# Antibody changes at the surface of a plasmid stabilization protein

The target is a bacterial plasmid stabilization protein. The site spans strands, loops and a short helical stretch near the C-terminus, and is rich in arginine and lysine.

Target: MTYQLQFTDIALANLKKYPVKDQSLILGKTEQLADQPLQKSNVKRLVDFDVSYRLRAGNYRIFFERDDTLKIIDIIDILPRDRAYQRNR

Starting antibody Fv: VH: QVQLQQSGAELVKPGASVKLSCTPSGFTYTDNLIQWVKQRPEQGLEWIGRIDLDDGDTKYDPKFQGKATITADTSSNTAYLQLSSLTSEDTAVYYCASEDSDIDLLEVLAYWGQGTTVTVSS VL: DIEMTQSPSSLGVSVGEKVTMSCKSSQNLFYSSLNKNLLAWYQQKPGQSPKLLIYWASTRYSGVPDRFTGTGSGTDFTLTISSVKAEDLAVYYCQQALDAPLTFGAGTKLELK

Backbone model:
Amino acid sequence: MTYQLQFTDIALANLKKYPVKDQSLILGKTEQLADQPLQKSNVKRLVDFDVSYRLRAGNYRIFFERDDTLKIIDIIDILPRDRAYQRNR
Amino acid sequence: QVQLQQSGAELVKPGASVKLSCTPSGFTYTDNLIQWVKQRPEQGLEWIGRIDLDDGDTKYDPKFQGKATITADTSSNTAYLQLSSLTSEDTAVYYCASEDSDIDLLEVLAYWGQGTTVTVSS
Amino acid sequence: DIEMTQSPSSLGVSVGEKVTMSCKSSQNLFYSSLNKNLLAWYQQKPGQSPKLLIYWASTRYSGVPDRFTGTGSGTDFTLTISSVKAEDLAVYYCQQALDAPLTFGAGTKLELK
Repeated sequence: MTYQLQFTDIALANLKKYPVKDQSLILGKTEQLADQPLQKSNVKRLVDFDVSYRLRAGNYRIFFERDDTLKIIDIIDILPRDRAYQRNR
Repeated sequence: QVQLQQSGAELVKPGASVKLSCTPSGFTYTDNLIQWVKQRPEQGLEWIGRIDLDDGDTKYDPKFQGKATITADTSSNTAYLQLSSLTSEDTAVYYCASEDSDIDLLEVLAYWGQGTTVTVSS
Repeated sequence: DIEMTQSPSSLGVSVGEKVTMSCKSSQNLFYSSLNKNLLAWYQQKPGQSPKLLIYWASTRYSGVPDRFTGTGSGTDFTLTISSVKAEDLAVYYCQQALDAPLTFGAGTKLELK
């Protein structure tokens, strides 16, 4: 069952800063998540955060919400795992 | 019920190599960063490096470049630590460790293997 | 590399005493994008693997007794045991999880007087 995939303005702005190869990886993983929204692969919960879930895609964490009533995957933010190399974060 | 099962103790000669294994188990263990940590007798903890079991990506402490090689077999969900050109300084307990299987702890280490003792004797 | 400095190196205590130990990092451990201090505390008893006590500076891991309290932010962190039990005799390590290489303090050994 496919959910509707959407991105916040912050997630899109950050995505555009990453190398094109990484953008393709991230977009592919988010599309796979929207196609199989209940899958557990590389998905973990976030407790004590404003966002409920994290999807890992290579060297990136993709923070998302899932609405099972409206069938939406909402991509909240996309951040690199290794903070030492991230100037803007 | 998540466990990190490590291979058995090793008694080896100087100059040899050894390959240690770490196999996560449990159905909730789906996010596969495996970290390797060294502890010499009566000493503190030293991070060696980590591997992402999904794509084989590694990162090492520069102190262990050339000494340690971290690999994985994704079909068996097993990580390996190979130590080369062994000396007495390599006598230690070697742990594998990982995050919680369900919650992203941002690289805090919730699960620890039982440790593998490597003894290098002349 | 982020250096982690623990003090004291050892403490002699009696059962029931309150103990405090310090961990300082050479860099700020606050990760602003996630609003968390990426600092953990571990307990290691003789012959055993380390056990996670506290993550993100102040959150107790599941199953950890409430006598263990983590406080602090930025570069200065404290682990407090409100009333020491005999089973708490161990070495305590802090660890930063902000950046590779992941680094540990040298440990604080808690010994019974």

All structures and binding changes here are computed, not measured. Numbering runs sequentially along each chain. Each mutant is built on, and compared with, the running best, initially the starting Fv.

## 1. Heavy-chain D57W and L106V

The D57W/L106V mutant is predicted to reduce affinity sharply. Heavy-chain D57 had a salt bridge to target R81, and heavy-chain L106 lay against target F49 and R61. The mutant has no reliable pose, so the cause stays open.

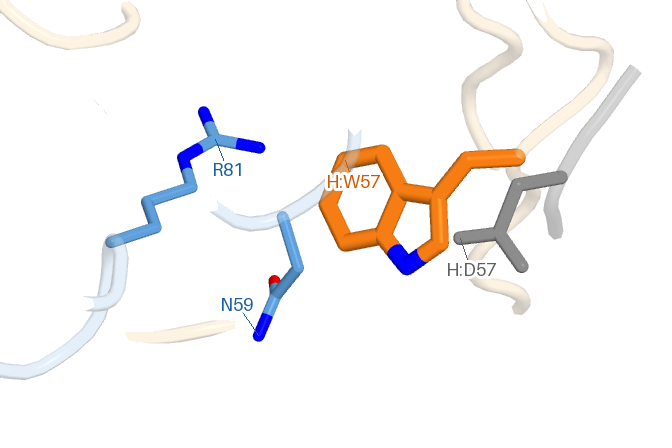
Heavy-chain D57W near target N59 and R81, with the old side chain gray, the new one orange and target residues blue, as in all close-ups. Each close-up shows one of several predicted models, with close polar atoms joined by dashes; some don't hold up in repeat predictions, and the text doesn't count them.

## 2. Heavy-chain D57N and light-chain L98V

With D57N and L98V, predicted affinity rises. Heavy-chain N57 gives up the bridge to target R81. Light-chain V98 packs against target R83, which leucine only grazed, and makes a backbone-to-backbone hydrogen bond with it. The shorter side chain may let the loop approach, though neither change is tested alone. Both are carried forward.

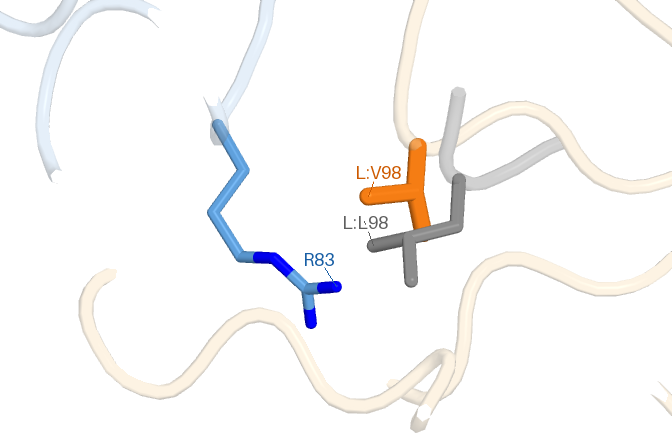
Light-chain L98V beside target R83.

## 3. Heavy-chain D102E and light-chain S33K

This mutant will presumably bind on par with the running best. Heavy-chain E102 keeps its backbone bond to target R45 but loses the salt bridge. Light-chain K33 still touches target L79 and Q86, without serine's hydrogen bond to Q86. New salt bridges elsewhere may compensate. Neither change is kept.

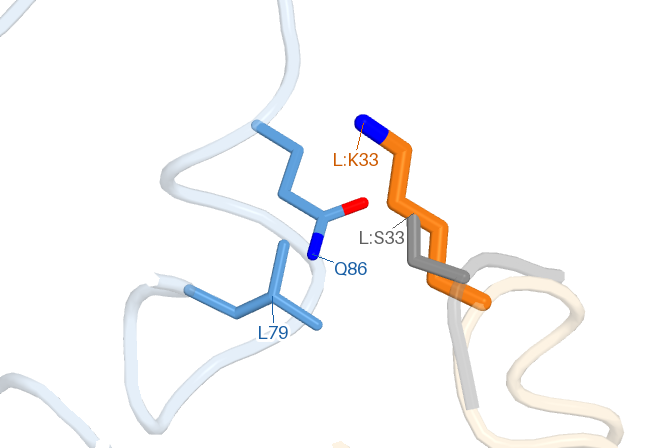
Light-chain S33K with target L79 and Q86.

## 4. Heavy-chain L33V and light-chain L34R

Think of this pair as a predicted downgrade to binding. Heavy-chain V33 loses leucine's contact with target R81. Light-chain L34 sat against target F49, F63 and L79; arginine retains only F49, bonding to the target's V47 backbone as the pose shifts. A charge probably suits this hydrophobic patch poorly.

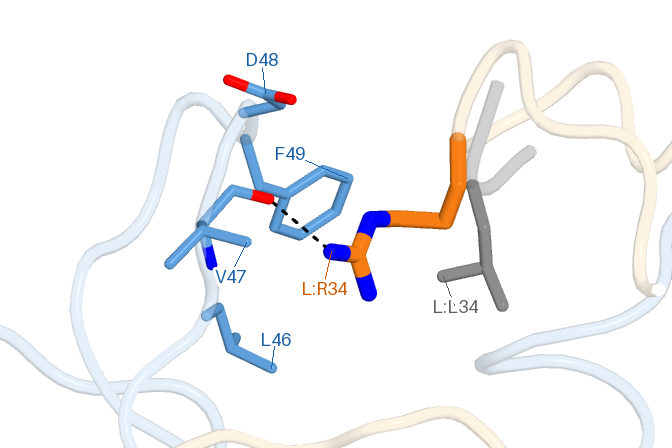
Light-chain L34R with target L46, V47, D48 and F49, the old binder overlaid on the new pose.

## 5. Light-chain K36F and V98H

In the modelled complex, these changes reduce affinity greatly. Light-chain F36 still meets target D48 and F49, but cannot supply lysine's salt bridge or hydrogen bond to D48. Light-chain H98 loses valine's hold on target R83, and light-chain N28 and F30 release it too. Either change could be responsible.

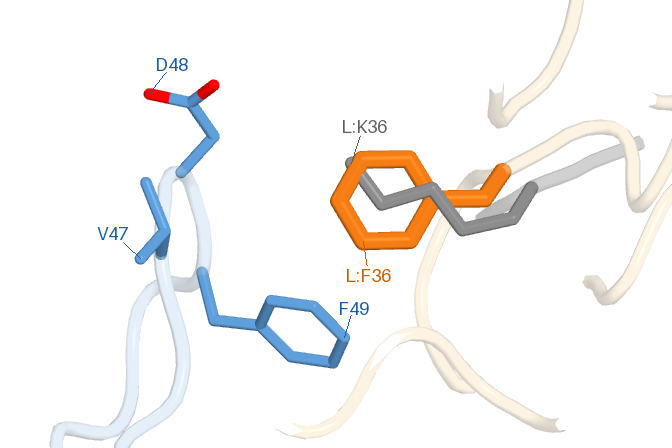
Light-chain K36F with target V47, D48 and F49.

## 6. Heavy-chain I103M and light-chain F30W

With I103M and F30W, computed affinity falls. Heavy-chain M103 still packs against target V47, and light-chain W30 keeps the backbone hydrogen bond to target R83. The contacts do not explain the drop.

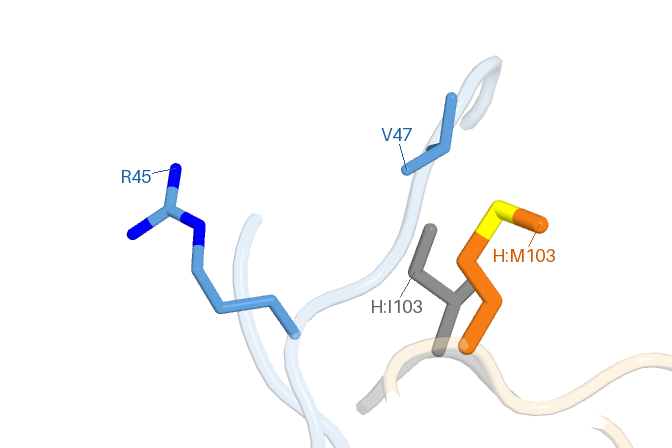
Heavy-chain I103M near target R45 and V47.

## 7. Light-chain L29K and Y31W

This mutant is expected to bind about as well as the running best. Light-chain W31 spreads over target P80 through R83 but loses tyrosine's hydrogen bonds to P80 and Q86. Light-chain K29 puts a positive charge near target R83. Gains and losses may cancel, and neither change is kept.

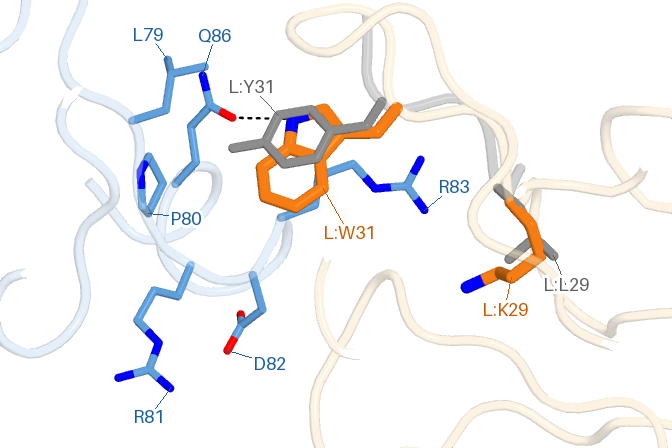
Light-chain Y31W and L29K with target L79 through R83 and Q86.

## 8. Light-chain S33K

Alone, S33K counts as a predicted downgrade. Serine packed against target L79 and hydrogen-bonded to target Q86, whereas lysine only brushes L79. Light-chain N28, F30 and Y31 also lose hydrogen bonds, suggesting that the long side chain unsettles the loop.

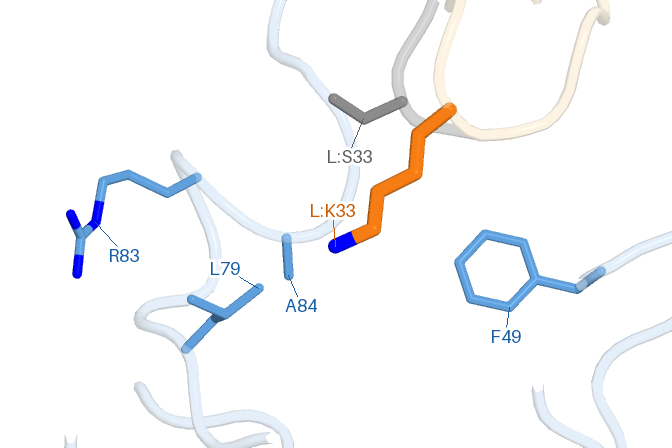
Light-chain S33K with target F49, L79, R83 and A84, the old binder overlaid on the new pose.

## 9. Heavy-chain D100F and light-chain Y31W

The D100F/Y31W mutant is predicted to enhance affinity. Heavy-chain F100 makes no lasting contact, but heavy-chain S101 takes over the backbone bond to target K44, and heavy-chain E99 adds a salt bridge there. The broad ring of light-chain W31 covers target R81 through R83, this time retaining the hydrogen bond to Q86. The credit cannot be divided, and both changes go forward.

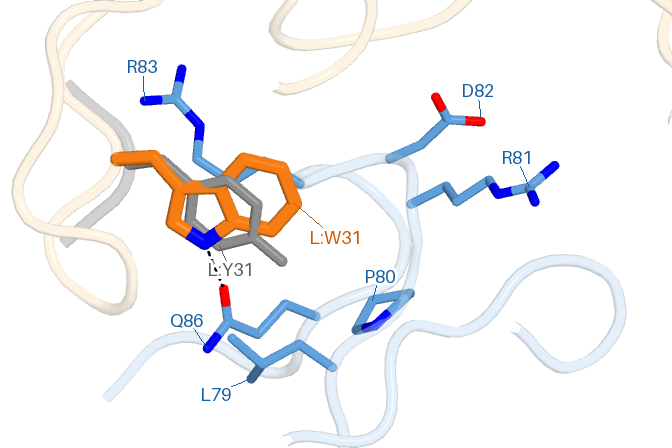
Light-chain Y31W with target L79 through R83 and Q86.

## 10. Light-chain S33K

With S33K on the updated running best, predicted affinity falls. Lysine leaves target L79, reaches target F49 and Y85, and forms a salt bridge with target D50. But the pose shifts, and heavy-chain L33 and K59 lose target R81 and Y85, respectively. The new bridge apparently does not repay the rearrangement.

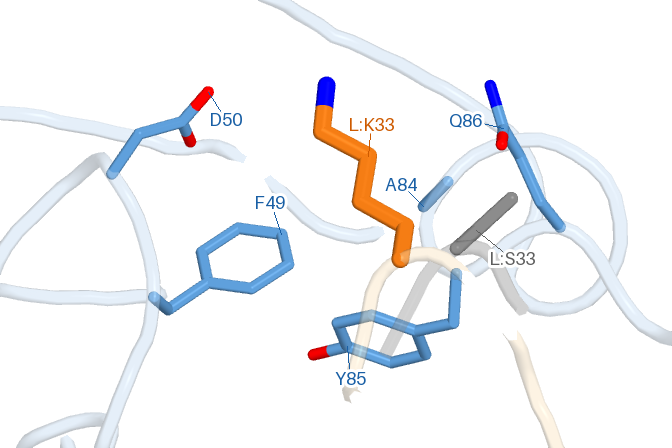
Light-chain S33K with target F49, D50 and A84 through Q86, the old binder overlaid on the new pose.

## 11. Heavy-chain I103D

I103D will presumably bind far more weakly than the running best. Isoleucine packed against target R45 and V47. Aspartate gains a salt bridge to R45, but heavy-chain D102 loses its own, and a carboxylate now lies against V47. This position seems to need a nonpolar side chain despite the basic surroundings.

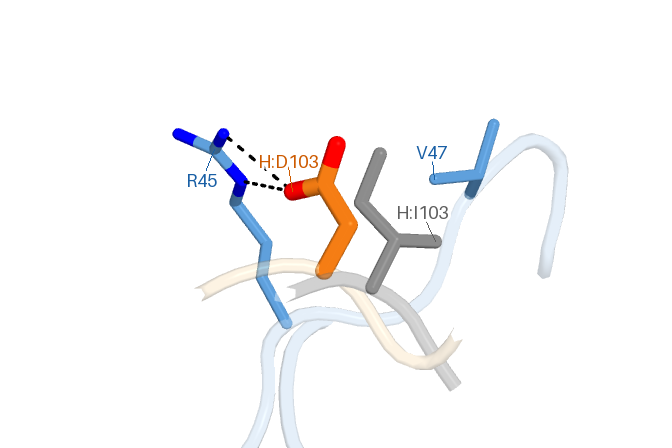
Heavy-chain I103D with target R45 and V47.

## 12. Light-chain W31D and V98K

Think of these changes as a large predicted downgrade. Both replace residues packed around target R83 with charged ones. Losing that packing is a plausible cause, but no trustworthy pose emerges to confirm it.

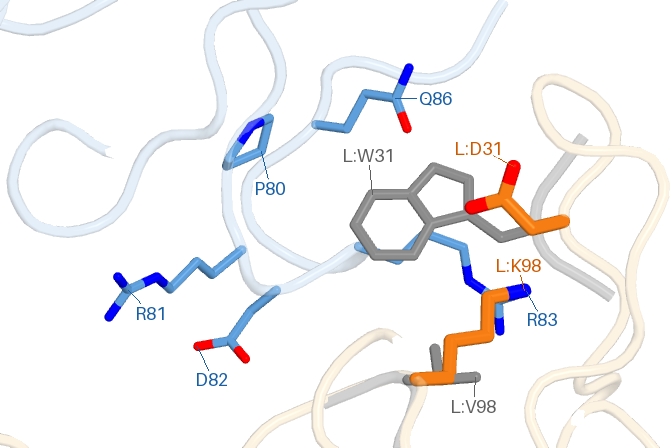
Light-chain W31D and V98K overlaid on the earlier pose, with target P80 through R83 and Q86.

## 13. Heavy-chain D102E

By itself, D102E reduces modelled affinity. As in mutant 3, the backbone bond to target R45 survives and the salt bridge goes. The extra methylene probably misplaces the carboxylate, although that earlier pair, on a different background, showed no net predicted cost.

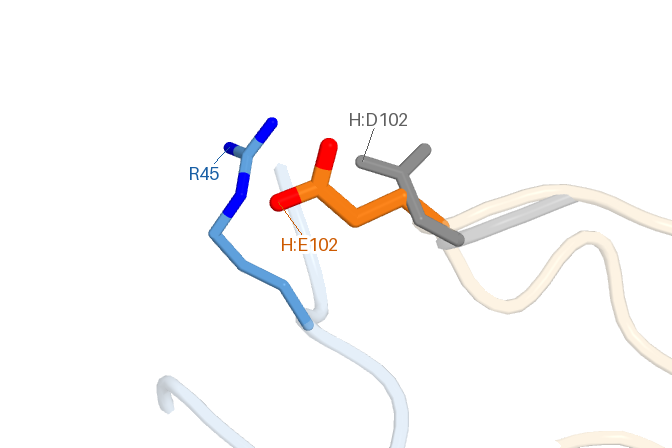
Heavy-chain D102E beside target R45.

## 14. Heavy-chain N32H and light-chain D99Q

With N32H and D99Q, expected affinity drops. Heavy-chain position 32 only grazes target R56 either way. Light-chain Q99 removes a like-charge pairing with target D82, but loses aspartate's hydrogen bonds to the backbone of target R83 and A84. Those bonds may outweigh the repulsion.

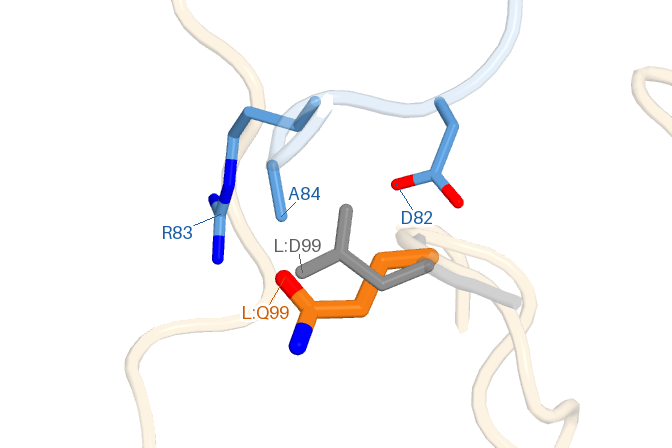
Light-chain D99Q with target D82, R83 and A84.

## 15. Heavy-chain D104G and light-chain D99G

This mutant will presumably bind much more weakly than the running best. Heavy-chain G104 keeps the backbone bond to target R45 but loses salt bridges to target R54 and R61. Light-chain G99 loses the bonds to target R83 and A84. Both losses may matter, as may glycine's flexibility.

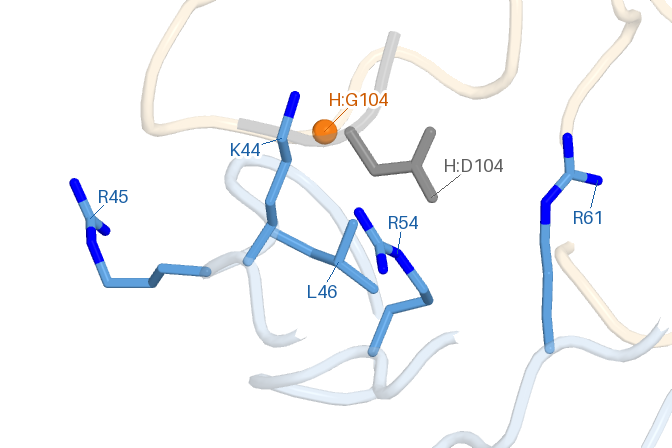
Heavy-chain D104G with target K44, R45, L46, R54 and R61.

## 16. Heavy-chain D52A

Consider D52A a predicted upgrade. Alanine surrenders the salt bridge to target R56, but heavy-chain D54 and D55 each form one. Thinning this crowded acidic loop may let the remaining aspartates engage better. The change is kept.

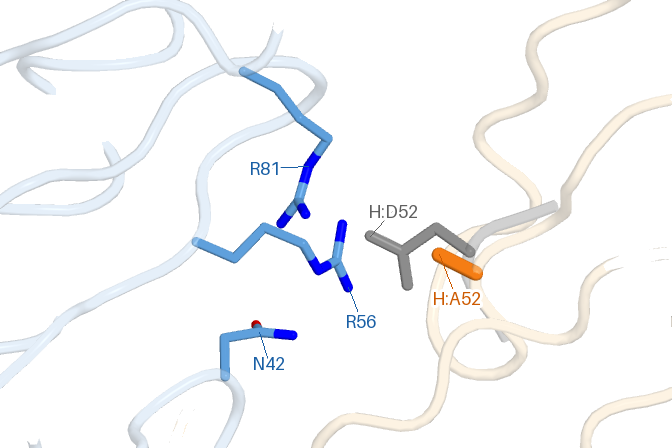
Heavy-chain D52A with target N42, R56 and R81.

## 17. Heavy-chain I103D and D104S

This pair is predicted to reduce affinity severely, and yields no dependable pose. It removes the nonpolar contact with target V47 and the charge that met target R54 and R61. I103D was already very costly alone, so the share of D104S is unknown.

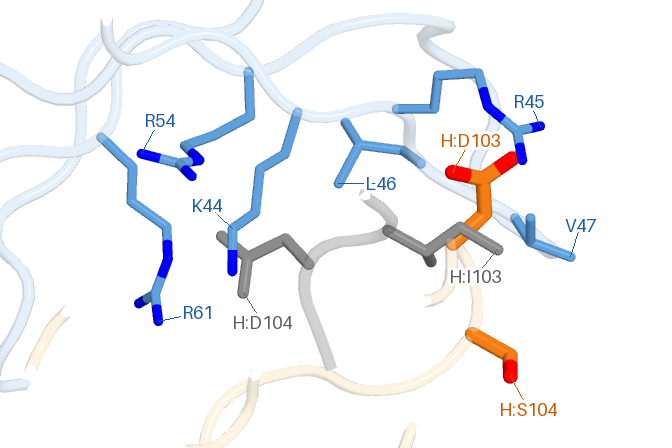
Heavy-chain D104S and I103D overlaid on the earlier pose, with target K44 through V47, R54 and R61.

## 18. Heavy-chain R50H and light-chain L34M

With R50H and L34M, computed affinity falls steeply and the pose shifts. Heavy-chain R50, despite its like charge, packed against target R81 and hydrogen-bonded to target N59; histidine holds neither. Light-chain M34 keeps target F49 but loses F63 and L79, as arginine did. Leucine's branched shape may matter, though neither replacement is isolated.

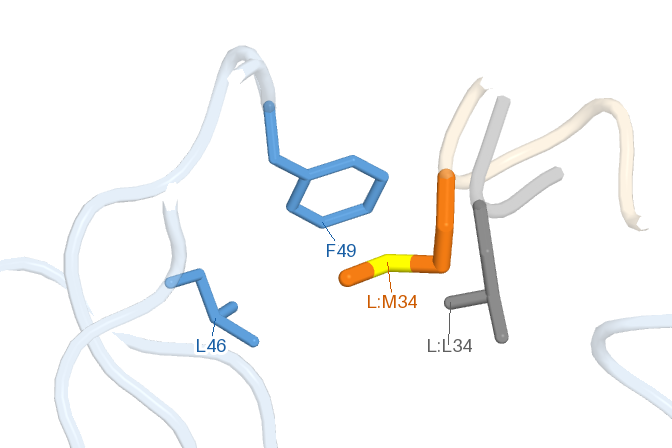
Light-chain L34M with target L46 and F49, the old binder overlaid on the new pose.

## What this target wants

The overall best is mutant 16, carrying heavy-chain D52A, D57N and D100F with light-chain Y31W and L98V. It has a confidently modelled interface and is predicted to bind far better than the start.

Final Fv: VH: QVQLQQSGAELVKPGASVKLSCTPSGFTYTDNLIQWVKQRPEQGLEWIGRIALDDGNTKYDPKFQGKATITADTSSNTAYLQLSSLTSEDTAVYYCASEFSDIDLLEVLAYWGQGTTVTVSS VL: DIEMTQSPSSLGVSVGEKVTMSCKSSQNLFWSSLNKNLLAWYQQKPGQSPKLLIYWASTRYSGVPDRFTGTGSGTDFTLTISSVKAEDLAVYYCQQAVDAPLTFGAGTKLELK

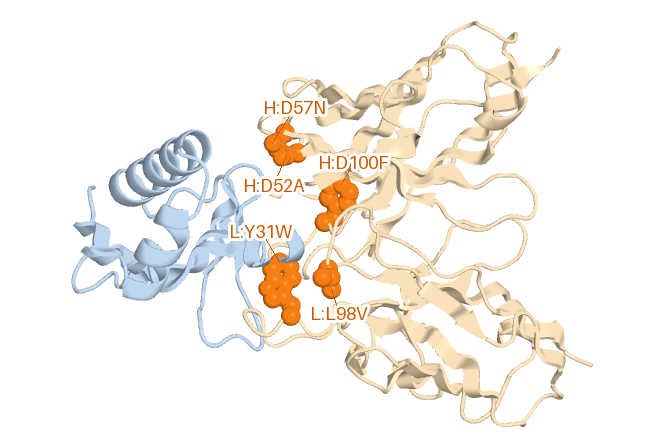
The final complex, target pale blue and binder pale orange, with changed side chains as orange spheres.

The predictions favor well-placed acids against the target's basic face: heavy-chain D102 at target R45, heavy-chain D104 at target R54 and R61, and heavy-chain D54 and D55 at target R56, with alanine at heavy-chain 52. Nonpolar residues appear to suit the rest of that face, with heavy-chain I103 on target V47, heavy-chain L106 on target F49, and light-chain L34 across target F49, F63 and L79.

Around target R81 through Q86, the favored light chain offers a broad aromatic at 31, a small serine at 33, a compact valine at 98 and a hydrogen-bonding aspartate at 99. On evidence from paired changes, light-chain K36 and heavy-chain R50 are also worth retaining.

The predictions argue against putting charges into hydrophobic contacts, lengthening heavy-chain 102 or light-chain 33, and gaining a salt bridge at the expense of the surrounding packing and hydrogen bonds.